A tryptophan on a helix of the target, 3-hydroxyanthranilate 3,4-dioxygenase from Alphaproteobacteria, is the landmark of this binding site. The site also takes in a loop bearing a tyrosine and a proline, and several charged side chains on strands and loops.

Target sequence: MLAPFNLQNWVKDNKDKFTPPIGNHQLYKEQWENLLIMVIGGENYRPDYHDDPGEELFYQVTGDLTLKIIDPISKKRSEVIVKEGELFLLPSHIRHSPQRAEGTVGLVIERFRQPGEIDALEWYDDDGNLEFRGEFEIKNIETDLKKVQLGWQKWVKDPDRVIPKFWRVGDPI

Starting design, a helical minibinder of 74 residues: MREEFRELARELIEELKKTDGDYALINKPQKAMAKYLKENGLDPEEFIKVFKEEAKKVSAELLTFARNFPDVLR

Modelled complex:
Amino acid sequence: MLAPFNLQNWVKDNKDKFTPPIGNHQLYKEQWENLLIMVIGGENYRPDYHDDPGEELFYQVTGDLTLKIIDPISKKRSEVIVKEGELFLLPSHIRHSPQRAEGTVGLVIERFRQPGEIDALEWYDDDGNLEFRGEFEIKNIETDLKKVQLGWQKWVKDPDRVIPKFWRVGDPI
Amino acid sequence: MREEFRELARELIEELKKTDGDYALINKPQKAMAKYLKENGLDPEEFIKVFKEEAKKVSAELLTFARNFPDVLR
């Protein structure tokens, strides 16, 4: 469809589609094959970091986004604050954990993955050491993220668990 | 003061246990505690320390959530 729509008006009228429990809404889901375009609302605070093989473009429609970042080699944490009205292009493979306060609205643009590309969610301790890396080949972002979170939950509850754990969705924990 | 924080941390831990670690549910009790600390002028840095100590005694999952609590405080 060759027609724009007003994102700000849409956000006002559709809050239930991108705030918890749903959390995000994909725009143009069936129209184009190359861009994943999501509206994401708070509140959503999460301990895991995402390893995306592609770049992610962040734009804050309302309120600020805190992107927590960790360097898995240096083990150092940092933050990027994307203020309301700001753009930020995150390079591929930068481990990031978005923290989204209630009432905030963000736009996130990613490319669709090529076959064989791997995404991961990672959990780190206070010293910046990797505890768990769960890998997946993305087919549906919402269900795939949930599978990794459930795998992590099963592993983290095991008193005999190995640290660090490297896991691929579909394998036994 | 430290014992008061332990009691608050244990209350938060009990609320978090009810969520069974569901990411859709874990933020609400943490947000409520963050609001309580702010309204009563209680030191958030000391609470974070105590919350991590108490969570570690219970489970690694709860410790993971406690590590993320500073972000909820913002």

Everything said here about binding, structures and outcomes alike, comes from computational prediction rather than measurement.

In the starting model, the binder's fourth helix lies across that tryptophan, Trp152, and the target loop containing Tyr45 and Pro47. The binder's second helix meets the same loop. Each mutant is compared with the parent sequence, meaning the best design so far, and all mutations are in the binder.

## Mutant 1: p.Ile48Val and p.Val72Met

Together, p.Ile48Val in helix 3 and p.Val72Met in helix 4 have a positive predicted effect. Binder position 48 makes no lasting target contact with either side chain, while Met72 rests against target Tyr45 as the valine did. Binder Lys31 trades its salt bridge to target Glu43 for a hydrogen bond to Tyr45, and binder Arg74 loses its hydrogen bond to target Thr66. The longer, flexible methionine may fit the aromatic ring better, but neither mutation is tested alone. Both enter the parent sequence.

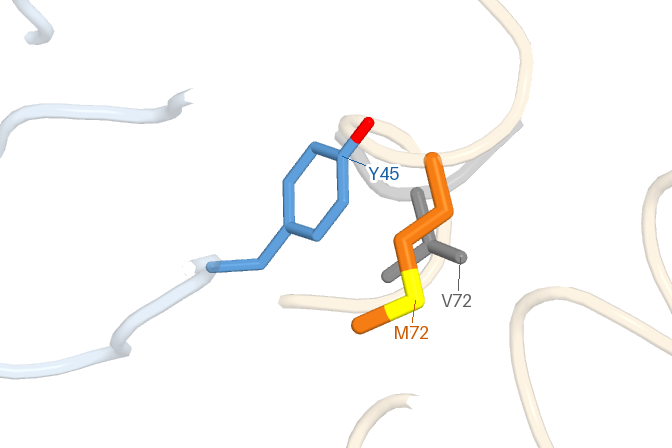
The p.Val72Met mutation beside target Tyr45, with the old side chain gray, the new one orange and the target blue. Here and below, any dashes link polar atoms that lie close in one sampled model; the text counts only contacts that most of the models share.

## Mutant 2: p.Glu61Asp

Predicted affinity is lower with p.Glu61Asp in helix 4, and the mutation is dropped. The glutamate lies against target Trp152 and Val156 and hydrogen-bonds to Gln153. Aspartate touches Val156 and Lys157 but gives up Trp152 and Gln153, and binder Lys31 loses its bond to target Tyr45. Since the charge is unchanged, the shorter reach is the likely problem.

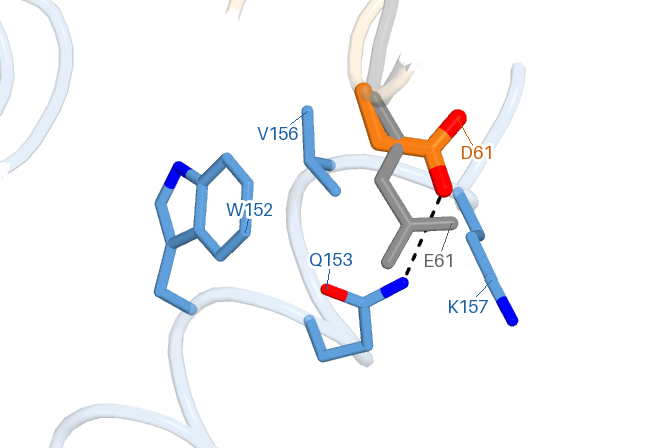
The p.Glu61Asp mutation with target Trp152, Gln153, Val156 and Lys157.

## Mutant 3: p.Asp22His and p.Glu61Gln

Combining p.Asp22His, in the loop before helix 2, with p.Glu61Gln is predicted to destabilize the complex greatly. Binder Asp22 forms a salt bridge with target Lys146, whereas histidine only grazes target Gln153. Binder Gln61 still covers target Trp152 and Val156 but lacks the hydrogen bond to Gln153. New packing between binder Tyr23 and Trp152 apparently cannot compensate. Either lost carboxylate could matter, and neither mutation is kept.

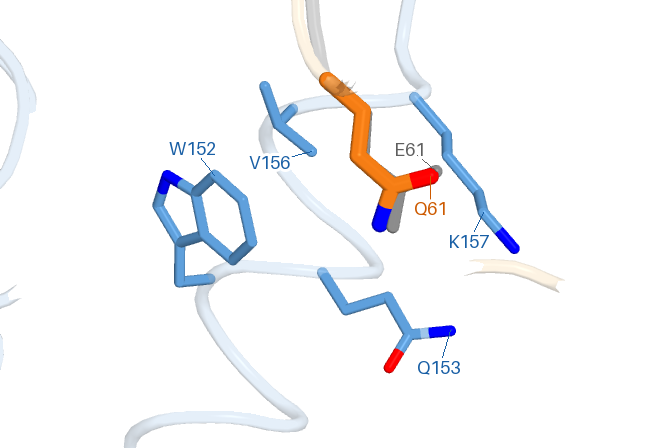
The p.Glu61Gln mutation beside target Trp152, Gln153, Val156 and Lys157.

## Mutant 4: p.Arg67Tyr

The predicted effect of p.Arg67Tyr in helix 4 is negative, so the parent sequence stands. Tyrosine preserves the arginine's packing against target Asp125 and Asp126 but cannot form its salt bridges to Asp126 and Glu131. This acidic patch seems to reward a positive charge beyond simple coverage.

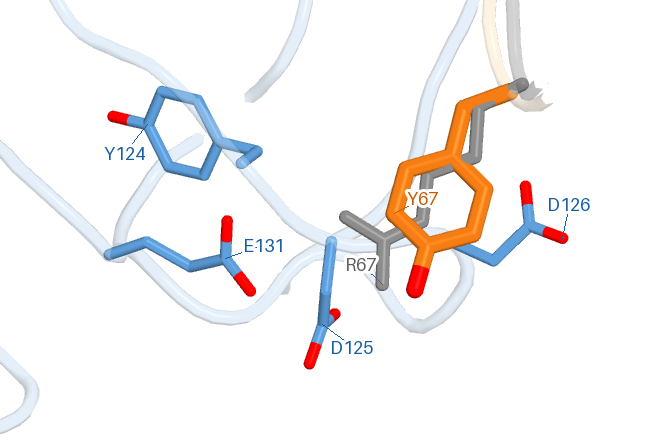
The p.Arg67Tyr mutation with target Tyr124, Asp125, Asp126 and Glu131.

## Mutant 5: p.Gly21Ser and p.Asn68Gln

With p.Gly21Ser in the loop and p.Asn68Gln in helix 4, predicted affinity is much lower, and both are discarded. Where the glycine only brushes target Gln153, Ser21 makes a backbone hydrogen bond, but neighbouring binder Asp20 loses its own bond to Gln153 and its salt bridge to target Lys157.

Binder Gln68 stays on target Pro47 but loses the asparagine's packing against Arg46 and hydrogen bond to Gln99. It bonds instead to the backbone of target Tyr45, which binder Asn27 releases. Each new bond thus seems to displace an existing one, though the cost cannot be divided between the mutations.

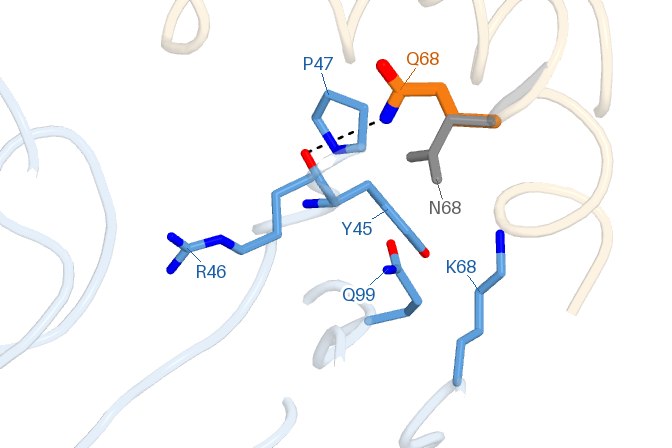
The p.Asn68Gln mutation among target Tyr45, Arg46, Pro47, Lys68 and Gln99.

## Mutant 6: p.Asp71Lys and p.Met72Ile

At the end of helix 4, p.Asp71Lys and p.Met72Ile are predicted to destabilize the complex and are not retained. In the parent sequence, Asp71 touches target Gln99 and forms a salt bridge with target Lys68, while Met72 covers target Tyr45. Neither replacement holds a contact, and binder Arg74 loses its salt bridge to target Glu79. Binder Lys31 switches from Tyr45 to target Glu43 and Glu102. Repulsion between the new lysine and target Lys68 could loosen this end, as could a poor fit of the branched isoleucine.

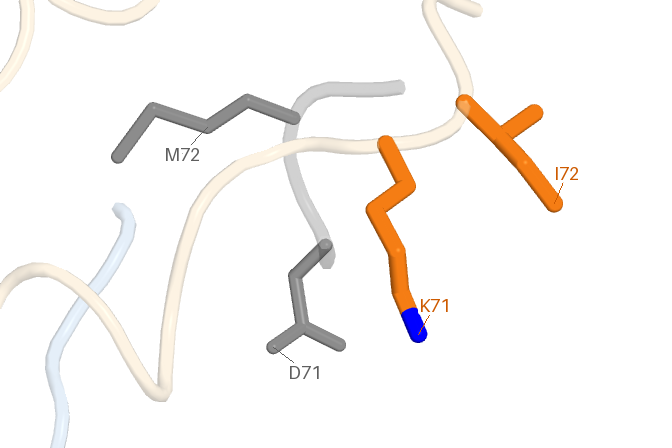
The p.Asp71Lys and p.Met72Ile mutations, with the old binder laid onto the new pose and no target residue near enough to draw.

## Mutant 7: p.Phe65Met and p.Arg67Asp

The helix 4 pair p.Phe65Met and p.Arg67Asp has a strongly negative predicted effect and is set aside. The mutant cannot be placed reliably on the target, so only the old contacts offer clues. Binder Phe65 lies against target Trp152, and binder Arg67 pairs with target Asp126 and Glu131. Putting an acid among acids is plausibly costly, but losing the aromatic ring may also contribute.

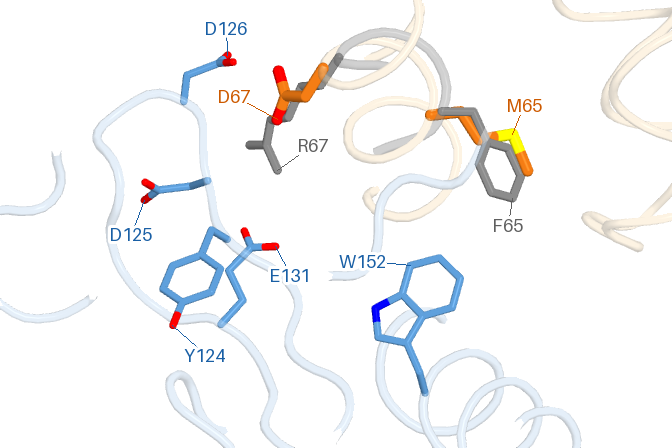
The p.Phe65Met and p.Arg67Asp mutations laid onto the earlier pose, with target Asp125, Asp126, Glu131 and Trp152.

## Mutant 8: p.Asn68His

On its own, p.Asn68His lowers predicted affinity, so asparagine stays. Histidine looks well connected, lying against target Tyr45, Arg46 and Pro47 and hydrogen-bonding to the backbone of Tyr45 and Arg46. Like glutamine earlier, however, it lacks the bond to target Gln99. The compact asparagine may be valuable because it links the target's loop to that strand residue.

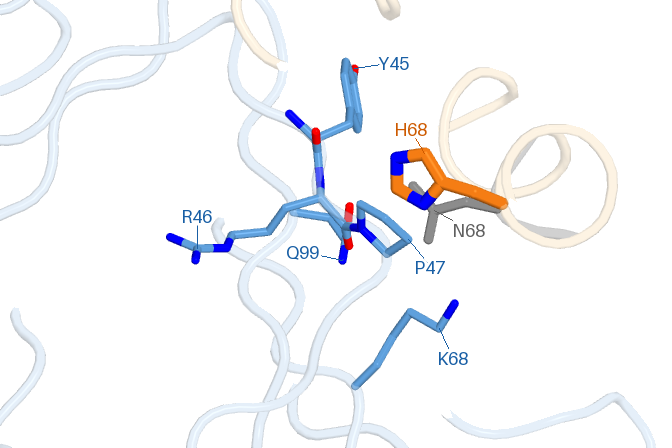
The p.Asn68His mutation with target Tyr45, Arg46, Pro47, Lys68 and Gln99.

## Mutant 9: p.Pro29Ala

In helix 2, p.Pro29Ala is predicted to stabilize the complex, and it joins the parent sequence. Neither residue makes a persistent target contact. Elsewhere, binder Phe65 gains packing against target Pro47, and binder Asn68 against target Tyr45, while the hydrogen bonds from binder Tyr23 to target Trp123 and from binder Lys31 to Tyr45 disappear. The benefit is probably indirect: alanine supplies the backbone NH that proline lacks and may let the helix settle differently.

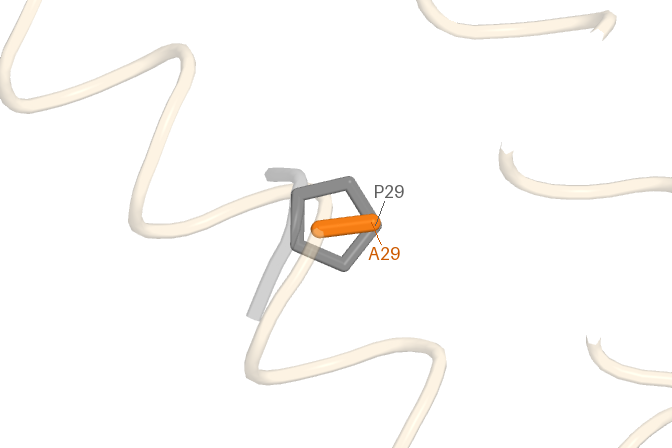
The p.Pro29Ala mutation, with no target residue close enough to draw.

## Mutant 10: p.Glu61Met

Predicted affinity is far lower with p.Glu61Met, which is rejected. No dependable binding pose emerges. Methionine could in principle cover target Trp152 and Val156, but it cannot reproduce glutamate's hydrogen bond to Gln153. Taken with the aspartate and glutamine mutants, this suggests that the position needs both length and a carboxylate.

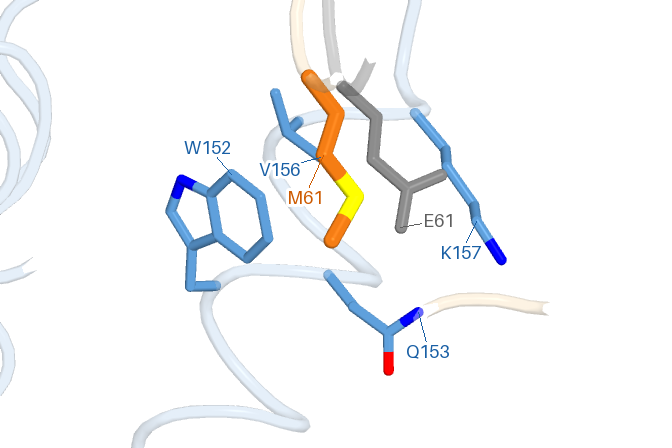
The p.Glu61Met mutation laid onto the earlier pose, beside target Trp152, Gln153, Val156 and Lys157.

## Mutant 11: p.Tyr23Asp and p.Ala60Gly

Pairing p.Tyr23Asp in helix 2 with p.Ala60Gly in helix 4 is predicted to destabilize the complex severely, and neither is kept. The mutant's placement is uncertain. In the parent sequence, Tyr23 nestles against target Arg46, Pro47 and Gln149 and hydrogen-bonds to Asp48, while Ala60 merely skims target Val156 and Arg161. Aspartate would remove the ring and bring a like charge toward Asp48, and glycine may also weaken its helix.

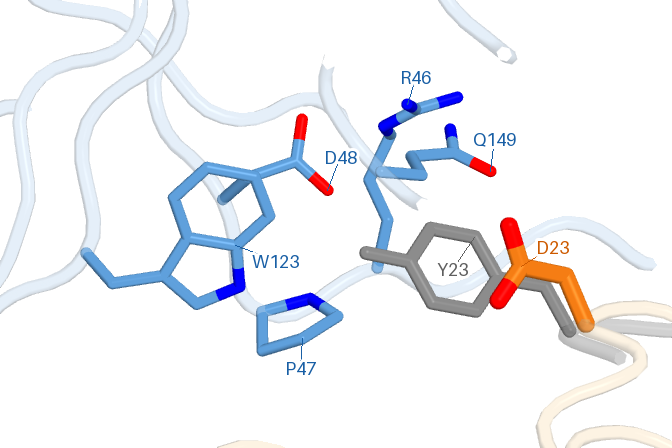
The p.Tyr23Asp mutation laid onto the earlier pose, with target Arg46, Pro47, Asp48, Trp123 and Gln149.

## Mutant 12: p.Tyr23Gln

The predicted effect of p.Tyr23Gln is strongly negative, leaving the parent sequence unchanged. Again the model finds no trustworthy pose, this time after a single neutral substitution. Glutamine can form hydrogen bonds, but it presumably cannot match a broad ring that covers target Arg46, Pro47 and Gln149 while holding a hydroxyl out to Asp48.

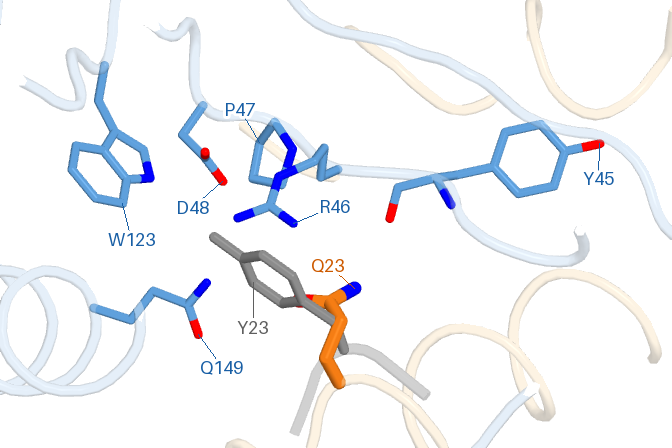
The p.Tyr23Gln mutation laid onto the earlier pose, among target Tyr45, Arg46, Pro47, Asp48, Trp123 and Gln149.

## Mutant 13: p.Lys31Glu and p.Arg67Lys

The mutant carrying p.Lys31Glu in helix 2 and p.Arg67Lys in helix 4 has much lower predicted affinity and goes no further. Its pose is too uncertain to read. Binder Lys31 sits against target Glu43, which would probably repel a glutamate. Lysine at binder position 67 keeps the charge but may not span target Asp126 and Glu131 as arginine's guanidinium does. The pair cannot tell us whether that lysine alone would be tolerated.

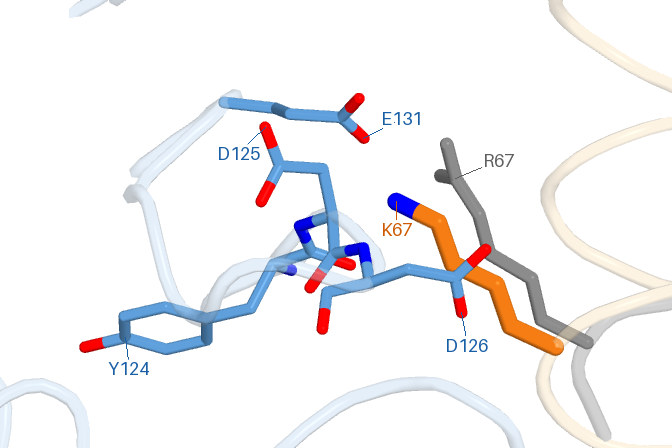
The p.Arg67Lys mutation laid onto the earlier pose, with target Tyr124, Asp125, Asp126 and Glu131.

## Mutant 14: p.Asn68His and p.Met72Ala

Together, p.Asn68His and p.Met72Ala are predicted to destabilize the complex greatly, so both are dropped. Histidine again bonds to the target loop's backbone and loses Gln99, and now both it and binder Phe65 lose contact with target Pro47. Binder Ala72 falls short of target Tyr45, while binder Lys31 gains a salt bridge to target Glu43. The penalty exceeds that of histidine alone, hinting that methionine's packing matters, although the parent sequence has changed in between.

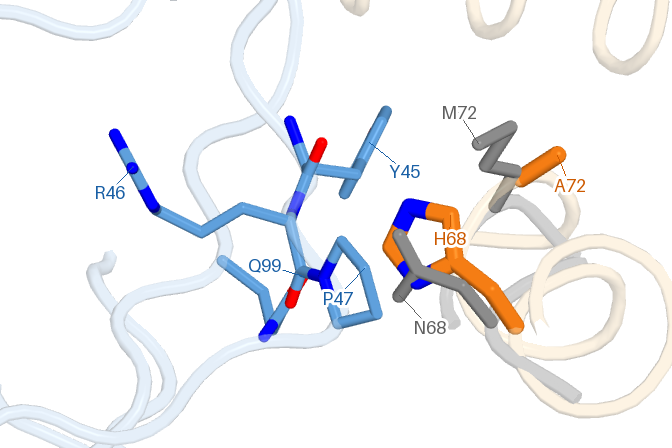
The p.Asn68His and p.Met72Ala mutations with target Tyr45, Arg46, Pro47 and Gln99.

## Mutant 15: p.Phe5Leu

Predicted affinity is essentially unchanged by p.Phe5Leu in helix 1, and it is not adopted. Neither side chain engages the target consistently, and leucine is presumably an adequate hydrophobic substitute within the binder.

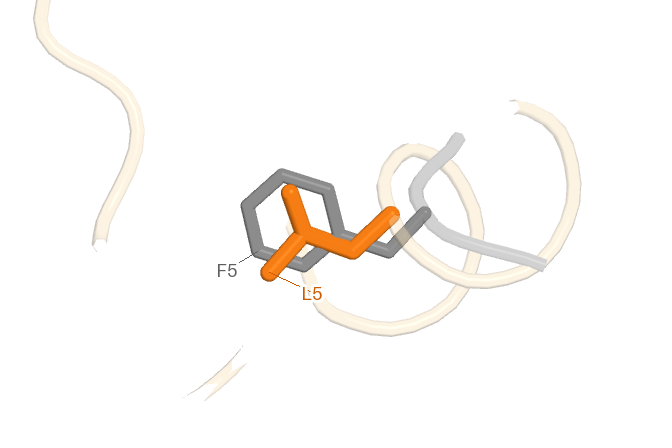
The p.Phe5Leu mutation, with no target residue near enough to show.

## Mutant 16: p.Asp71Ser

The predicted effect of p.Asp71Ser is about neutral, and the parent sequence keeps aspartate. Serine retains the packing against target Tyr45 and Gln99 and replaces the salt bridge to target Lys68 with a hydrogen bond. Binder Asn68 also gains a bond to that lysine but loses packing against target Tyr45 and Arg46. Removing a negative charge near target Glu79 may offset the lost salt bridge.

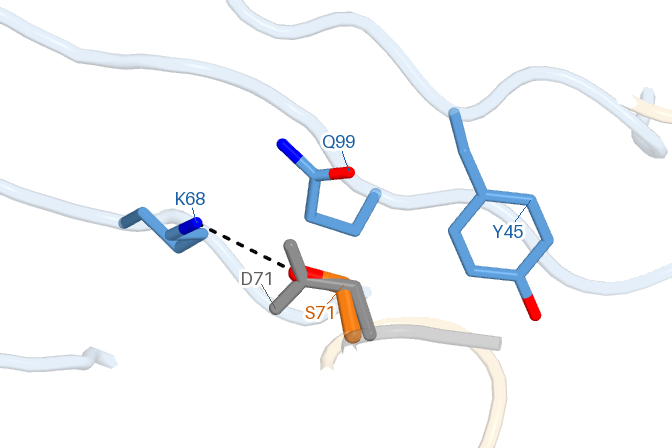
The p.Asp71Ser mutation beside target Tyr45, Lys68 and Gln99.

## The final design and what the target wants

The best design is mutant 9, which carries p.Pro29Ala, p.Ile48Val and p.Val72Met. Its predicted affinity is much higher than that of the starting design, and its interface is modelled with confidence.

Final sequence: MREEFRELARELIEELKKTDGDYALINKAQKAMAKYLKENGLDPEEFVKVFKEEAKKVSAELLTFARNFPDMLR

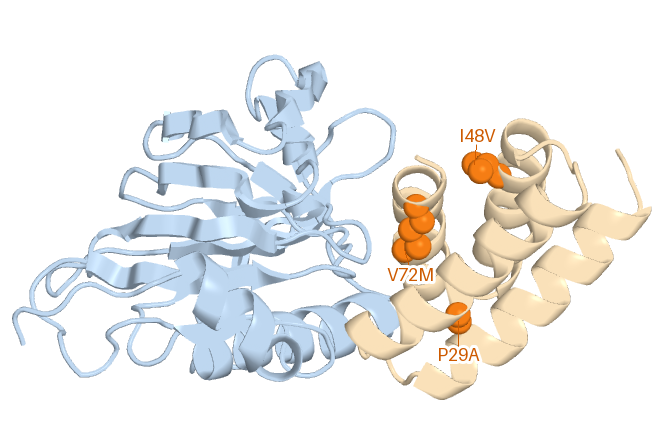
The whole final complex, with the target pale blue, the binder pale orange and side chains that differ from the start as orange spheres.

The predictions favor binder side chains that combine packing with a well-placed polar group. Tyr23 covers target Arg46 and Pro47 while bonding to Asp48. Binder Glu61 reaches across target Trp152 and Val156 to Gln153, binder Arg67 pairs with target Asp126 and Glu131, and binder Asn68 links the target loop to Gln99. Single mutations support each of these choices.

Less directly, the predictions favor substantial hydrophobic side chains at binder position 65, against target Trp152 and Pro47, and at 72, against target Tyr45. They also favor leaving binder Asp20 engaged with target Gln153 and Lys157. Binder position 71 accepts aspartate or serine, and alanine is preferred to proline at 29, inside helix 2.

The models argue against removing the ring at binder position 23, shortening or neutralizing the acid at 61, and enlarging the asparagine at 68, even for extra backbone bonds. Charge reversals at 31, 67 and 71, each tested only alongside another mutation, also look best avoided, since they would face like charges on the target.